# Mutating a minibinder against the HPr-like protein Crh

The starting design was a 93-residue minibinder that laid several β-strands against a largely helical patch of the HPr-like protein Crh from Priestia. The structures and binding effects described here were all computed, and none was observed in an experiment.

Target sequence: MLIKRIMVQLPGGLQARHTALFVHKAFSFKSNILLAKDGKSANAKYIMKVMELAVKEGDEITLLTGGIDEHAAVRTLEEFLLTKHR

Starting binder sequence: QIPIEKVGGAKFELELEEREVGGDLIVDVSVRNLDPDRPSLTMIAYDFEGEDKEVVRFVRVAPGEEVTVRFTIPASEKRDGHVIAFSDEPPSQ

Predicted starting complex, target first:
Amino acid sequence: MLIKRIMVQLPGGLQARHTALFVHKAFSFKSNILLAKDGKSANAKYIMKVMELAVKEGDEITLLTGGIDEHAAVRTLEEFLLTKHR
Amino acid sequence: QIPIEKVGGAKFELELEEREVGGDLIVDVSVRNLDPDRPSLTMIAYDFEGEDKEVVRFVRVAPGEEVTVRFTIPASEKRDGHVIAFSDEPPSQ
Repeated sequence: MLIKRIMVQLPGGLQARHTALFVHKAFSFKSNILLAKDGKSANAKYIMKVMELAVKEGDEITLLTGGIDEHAAVRTLEEFLLTKHR
Repeated sequence: QIPIEKVGGAKFELELEEREVGGDLIVDVSVRNLDPDRPSLTMIAYDFEGEDKEVVRFVRVAPGEEVTVRFTIPASEKRDGHVIAFSDEPPSQ
């Protein structure tokens, strides 16, 4: 299991379009993936729960990945969240 | 015509119809689940151009069925925008 704290740099945070893209990328991994903010958490493969976190640009979030491809999952999803250009 | 962006999986169809009623913009987005066996949870969002504002709806669509989601944009609001749709479900295994 990997745990990574990330300051979200994605412009507009995880609004609808970015959340859809994030969840779609998460689907490509076999690992379990949890996204946490301010004591709340969501399975990253469930778009409704991720939207409910209301992740904004500049928020600190925690990614937790557990499974056979956990390293690739954390790398890909962190890279997406750290993208500054839209 | 309002653009639609489809994100992710391929097992749904989208149609958009727009019209004005009393100065308001009515946007109907129809979602058809093309999967014969699996229900879907579909996110449909109207994203206002040039604003940090969106209206988000979730609908569950039974196999082979169609659901229409309506957005009503009042005449007093900025009407330019686009629709984003995402329809996917985690695999059971």

The binder's Phe86 sat among Ala20, Val23, His24, Phe27 and Ile47 of Crh, while its Leu41, Met43, Val56 and Phe58 together covered the target's Ala16, Ile47, Met48 and Met51. Binder Glu5 formed a salt bridge with target Arg17, and binder Glu54 hydrogen-bonded to the backbone of target Ala16. Each mutant was made from, and compared with, the best design so far, called the parent.

## Valine 7 to tyrosine, aspartate 47 to glutamate, aspartate 52 to asparagine

These mutations were predicted to make the binder bind Crh worse. Tyr7 lay against the target's Ala20 and Leu21, as valine had. Asn52 still grazed target Gln15, and the longer Glu47 just reached target Gln15 and Arg17. Such small differences did not explain the loss, and the starting design remained the parent.

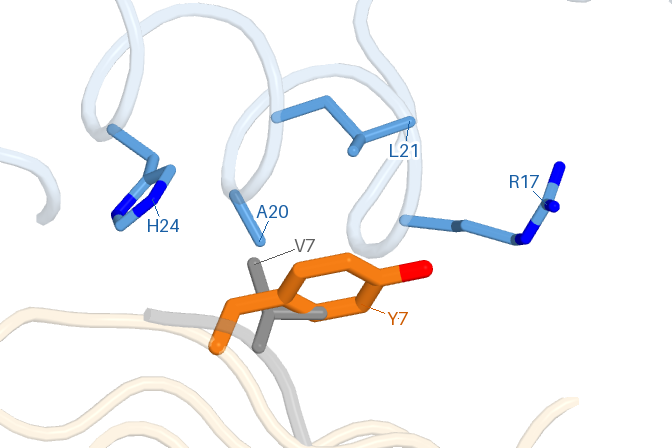
Valine 7 (gray) to tyrosine (orange), with the target's Arg17, Ala20, Leu21 and His24 in blue. In every panel, a dashed line is a polar contact in that particular model; some don't hold up in repeat predictions, and the text doesn't count them.

## Glutamate 5 to aspartate, leucine 41 to phenylalanine

With this pair, the binder was expected to grip the target far worse, and it could not be placed reliably. Shortening Glu5 may have strained its salt bridge to target Arg17, and a rigid ring may have fitted poorly where Leu41 had met target Met48.

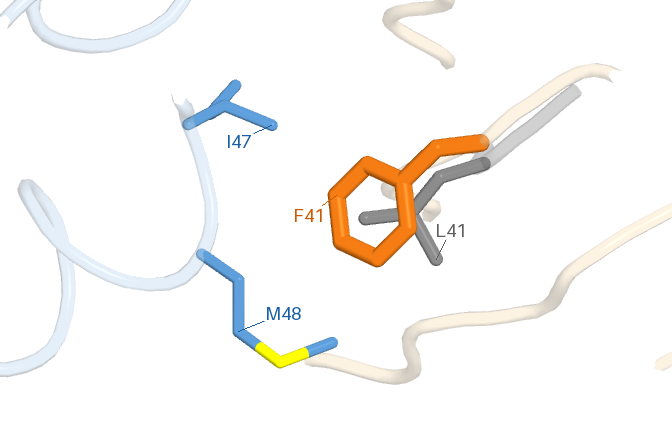
Leucine 41 to phenylalanine, overlaid on the parent's pose beside target Ile47 and Met48.

## Leucine 41 to methionine, glutamate 54 to arginine, aspartate 88 to asparagine

Judged against the parent, these mutations conferred greatly diminished predicted binding. The original side chains had touched Crh at Met48, at Gln15 and Ala16, and at Phe27, respectively. Arginine's side chain cannot accept a hydrogen bond as glutamate's does, but without a dependable model of the complex, the cause stayed uncertain.

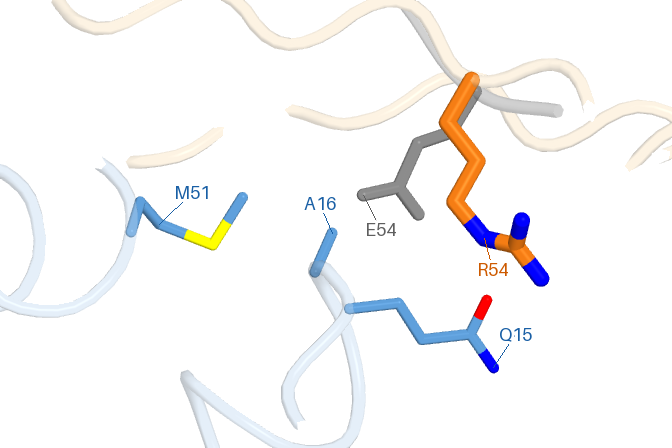
Glutamate 54 to arginine, overlaid on the parent's pose near target Gln15, Ala16 and Met51.

## Glutamate 5 to glutamine, phenylalanine 86 to isoleucine

Relative to the parent, this mutant's computed affinity was sharply lowered, and no convincing complex emerged. Glutamine removed the charge that had paired with target Arg17, while isoleucine removed the broad ring at the center of the interface. Either could have been responsible.

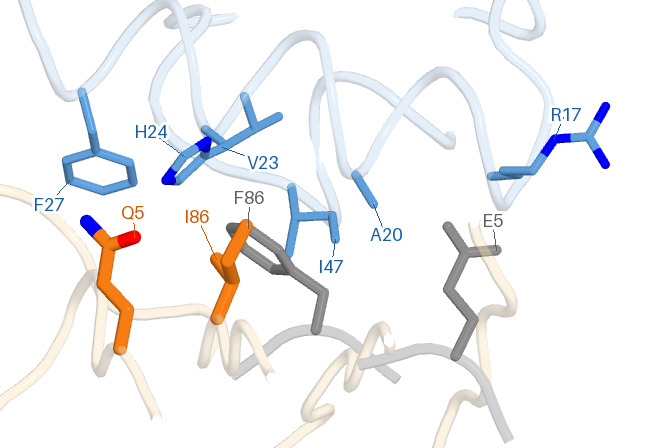
Phenylalanine 86 to isoleucine and glutamate 5 to glutamine, with target Arg17, Ala20, Val23, His24, Phe27 and Ile47.

## Phenylalanine 86 to leucine

Following this single mutation, the modelled complex was much less stable, and its geometry became uncertain. Leucine is hydrophobic too, so the site probably needed the size and flatness of phenylalanine to span the target's surface from Ala20 to Phe27 and Ile47.

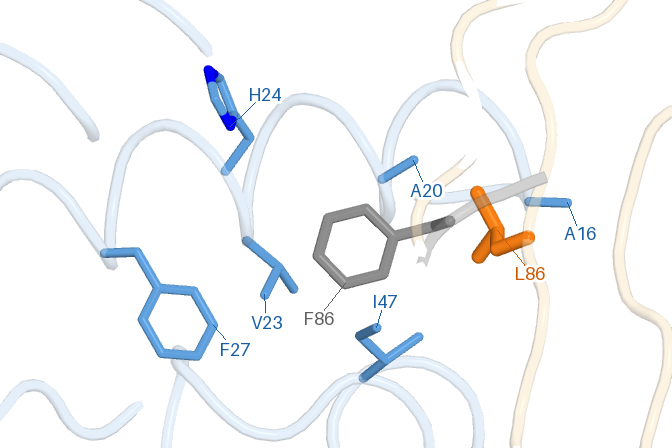
Phenylalanine 86 to leucine among target Ala16, Ala20, Val23, His24, Phe27 and Ile47.

## Glutamate 5 to aspartate

With this mutation alone, predicted affinity fell steeply, leaving no trustworthy pose. Aspartate keeps the charge but is one methylene shorter, which suggested that pairing with target Arg17 depended on reach. This change could also have accounted for the earlier loss alongside Phe41.

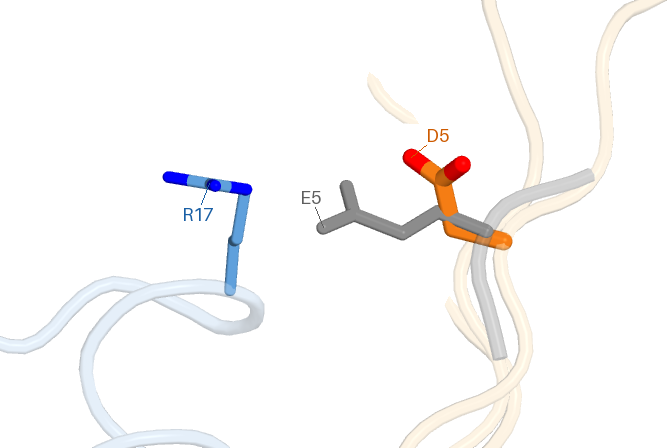
Glutamate 5 to aspartate, overlaid on the parent's pose beside target Arg17.

## Valine 7 to tyrosine, aspartate 88 to glutamine

Together, these mutations were predicted to make the binder bind better. Asp88 had simply rested on target Phe27, whereas Gln88 also met target Tyr46 and hydrogen-bonded to the backbone of target Lys45 and Ile47. A longer amide that both donates and accepts hydrogen bonds plausibly suited this stretch of backbone.

Tyr7 kept valine's partners, and new hydrogen bonds joined the binder's Gly8 backbone to target His24 and its Asp52 to target Gln15. Neither mutation was tested alone, and both passed into the new parent.

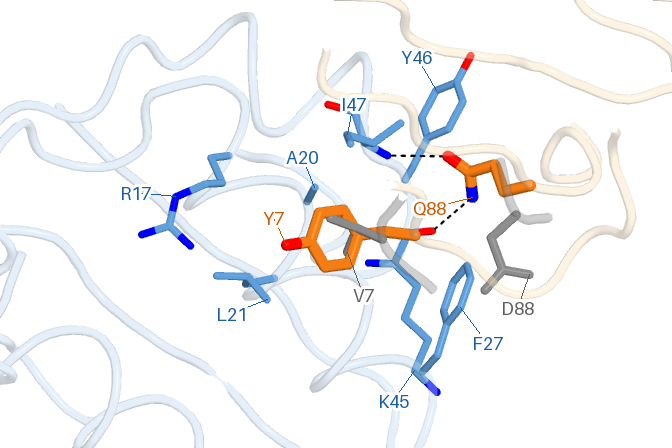
Aspartate 88 to glutamine and valine 7 to tyrosine, with target Ala20, Leu21, Phe27, Lys45, Tyr46 and Ile47.

## Tyrosine 7 to leucine, glutamate 54 to phenylalanine, glutamine 93 to aspartate

With these changes, the modelled binder gripped Crh far worse. Leu7 retained target Leu21 but lost Ala20, and Phe54 touched target Gln15 and Ala16 without glutamate's hydrogen bond. The bonds from binder Gly8 and Asp52 also vanished, so lost polar contacts were a plausible cause. Position 93 made no lasting contact in either form.

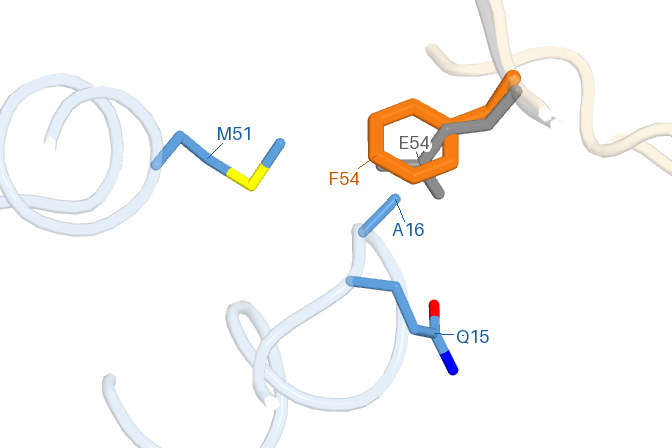
Glutamate 54 to phenylalanine near target Gln15, Ala16 and Met51.

## Glutamate 54 to leucine, proline 91 to threonine

Compared with the parent, this pair conferred much weaker computed binding, with no well-defined placement on Crh. Leucine could not reproduce the hydrogen bond to target Ala16, and threonine replaced a proline that had leaned on target Tyr46. Their effects could not be separated.

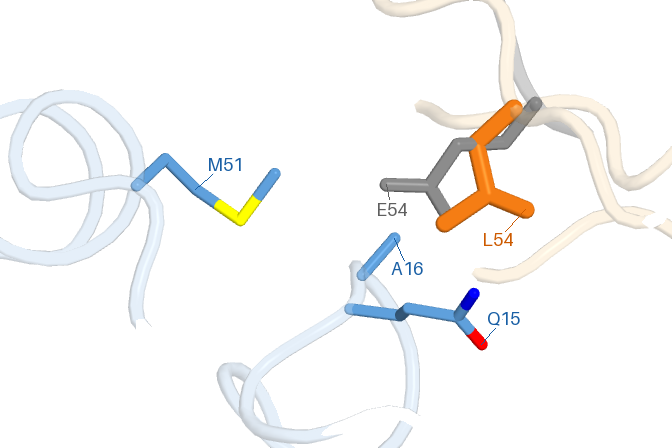
Glutamate 54 to leucine, overlaid on the parent's pose near target Gln15, Ala16 and Met51.

## Aspartate 47 to glutamate

Predicted affinity was neither appreciably raised nor lowered by this mutation. Binder Asp47 had lacked a steady partner, and glutamate only brushed the target's Gln15 and Arg17. The bond from binder Gly8 to target His24 disappeared without evident cost, and the parent was retained.

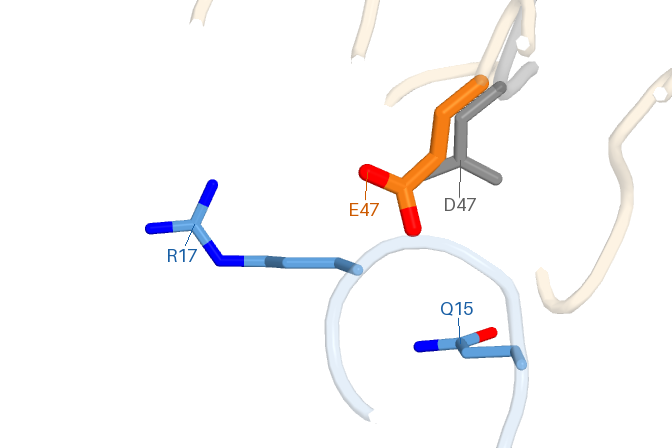
Aspartate 47 to glutamate beside target Gln15 and Arg17.

## Tyrosine 7 to valine, methionine 43 to leucine, glutamine 88 to proline

Following these mutations, the complex was predicted to be far less stable, and no reliable arrangement was found. Proline lacks the amide with which Gln88 had bound the target's backbone, and it may also have distorted the binder's strand. However, the mutant also shrank position 7 and gave up a methionine spanning target Ala16, Ile47 and Met51.

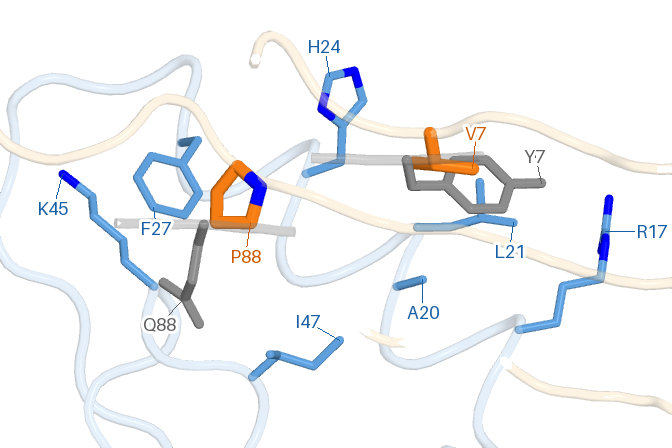
Glutamine 88 to proline and tyrosine 7 to valine, with target Ala20, Leu21, Phe27, Lys45 and Ile47.

## Aspartate 47 to glutamate, glycine 50 to aspartate, histidine 82 to arginine

With these three mutations, computed affinity rose. Glu47 now hydrogen-bonded to the backbone of target Arg17. Yet Asp50 found no steady partner, binder Asp52 lost its bond to target Gln15, and Arg82 brought a positive charge close to that same Arg17, which histidine had only grazed. The contacts thus explained the gain poorly. Since Glu47 alone had been neutral, at least one companion presumably mattered, and all three were carried forward.

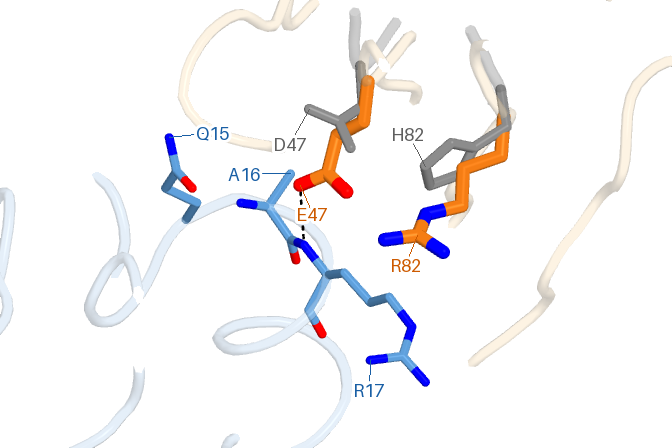
Aspartate 47 to glutamate and histidine 82 to arginine, with target Gln15, Ala16 and Arg17.

## Glutamate 51 to proline, glutamate 54 to alanine

This pair was expected to leave binding about the same. Pro51 traded a backbone hydrogen bond to target Gln15 for packing against it, Ala54 kept only a faint touch on target Ala16, and binder Tyr7 reached target His24. Either Glu54's hydrogen bond was dispensable here or the new packing offset its loss. The parent was kept.

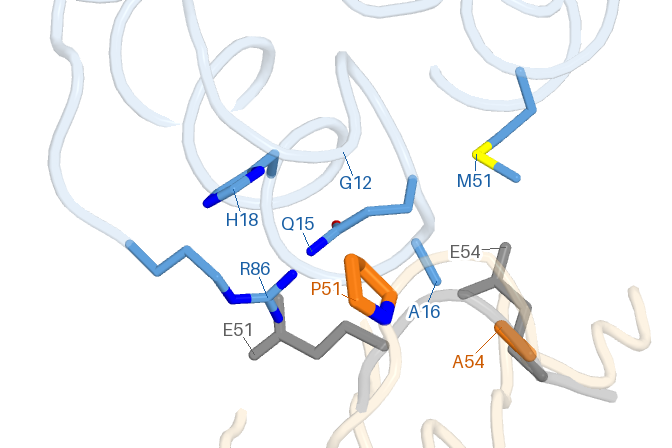
Glutamate 51 to proline and glutamate 54 to alanine, with target residues including Gln15, Ala16, His18 and Met51.

## Glycine 9 to serine, glutamate 54 to leucine, isoleucine 84 to valine

With these mutations, the binder's predicted grip was worse. Ser9 settled against target Phe27, and Val84 touched target Ala16 as well as Arg17. However, Leu54 lost the hydrogen bond and merely skimmed target Ala16 and Met51, while binder Met43 parted from Ala16. Those losses may have outweighed the added contacts.

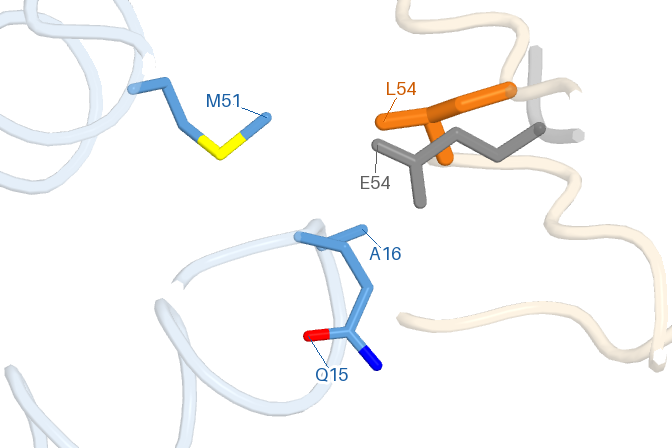
Glutamate 54 to leucine beside target Gln15, Ala16 and Met51.

## Glycine 9 to proline

Judged against the parent, this mutation conferred greatly improved predicted binding. Glycine had scarcely reached target Phe27, whereas proline packed against it, and binder Tyr7 gained contact with target His24. Proline's ring pairs well with aromatic faces, and its restricted backbone may have steadied the loop. This mutant became the parent.

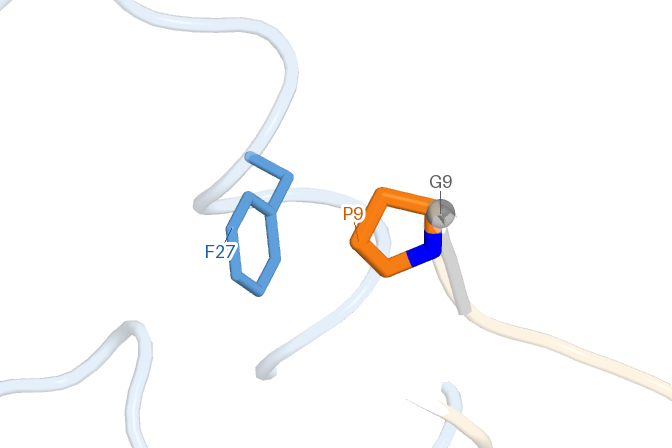
Glycine 9 to proline beside target Phe27.

## Glycine 8 to leucine, glutamine 88 to methionine

Relative to the parent, modelled affinity was greatly lowered, and the binder adopted a different pose. Position 8 lost its backbone bond to target His24. Met88, lacking glutamine's amide, left the target's Lys45 to Ile47 segment and lay against its Ala20, Leu21 and His24. Losing both polar anchors may have permitted the shift.

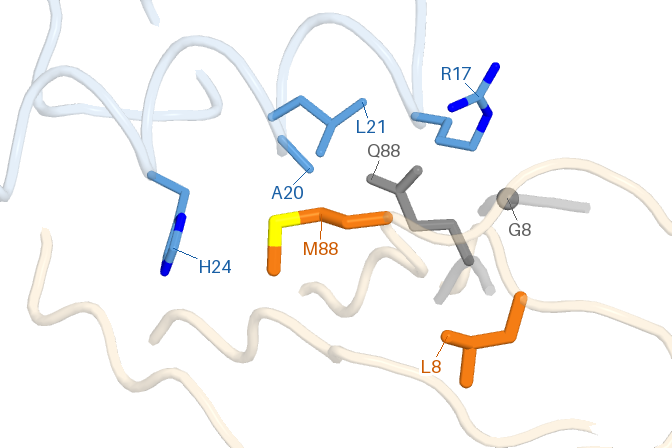
Glutamine 88 to methionine and glycine 8 to leucine, with the parent overlaid on the mutant's pose near target Arg17, Ala20, Leu21 and His24.

## The resulting design and what Crh asks of a binder

The best design was the glycine 9 to proline mutant, which also inherited Tyr7, Glu47, Asp50, Arg82 and Gln88. It was predicted to bind far better than the starting design, through a confidently modelled interface.

Final binder sequence: QIPIEKYGPAKFELELEEREVGGDLIVDVSVRNLDPDRPSLTMIAYEFEDEDKEVVRFVRVAPGEEVTVRFTIPASEKRDGRVIAFSQEPPSQ

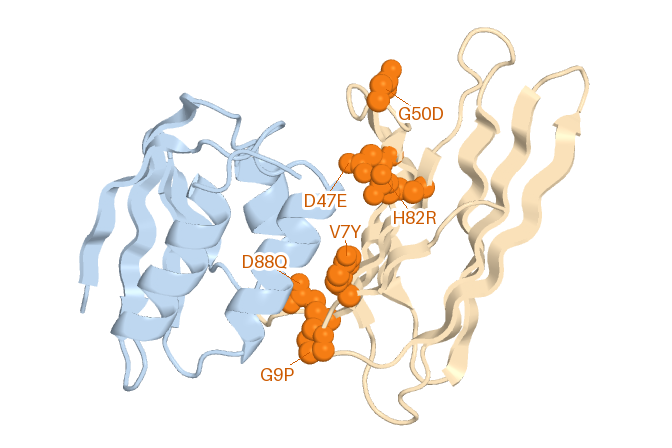
The final complex, with the target pale blue, the binder pale orange and side chains that differ from the start as orange spheres.

The predictions favored a hydrophobic center, with the binder's aromatic Phe86 between target Ala20, Phe27 and Ile47, and its nonpolar residues 41, 43, 56 and 58 over target Ile47, Met48 and Met51. Single mutations also supported a long acidic side chain at binder position 5, facing target Arg17, and proline at position 9, against target Phe27. Glutamine at 88, bonding to the target's backbone, and tyrosine at 7, over target Ala20, Leu21 and His24, were favored as a pair. Likewise, the binder's Glu47, Asp50 and Arg82 were supported only as a group.

The predictions argued against shortening binder Glu5 or replacing Phe86 with a smaller aliphatic residue. Less directly, they discouraged nonpolar replacements for Gln88 and bulky replacements for Glu54. Every mutant with arginine, phenylalanine or leucine at binder position 54 fared worse and the one with alanine held level, although all carried other mutations too.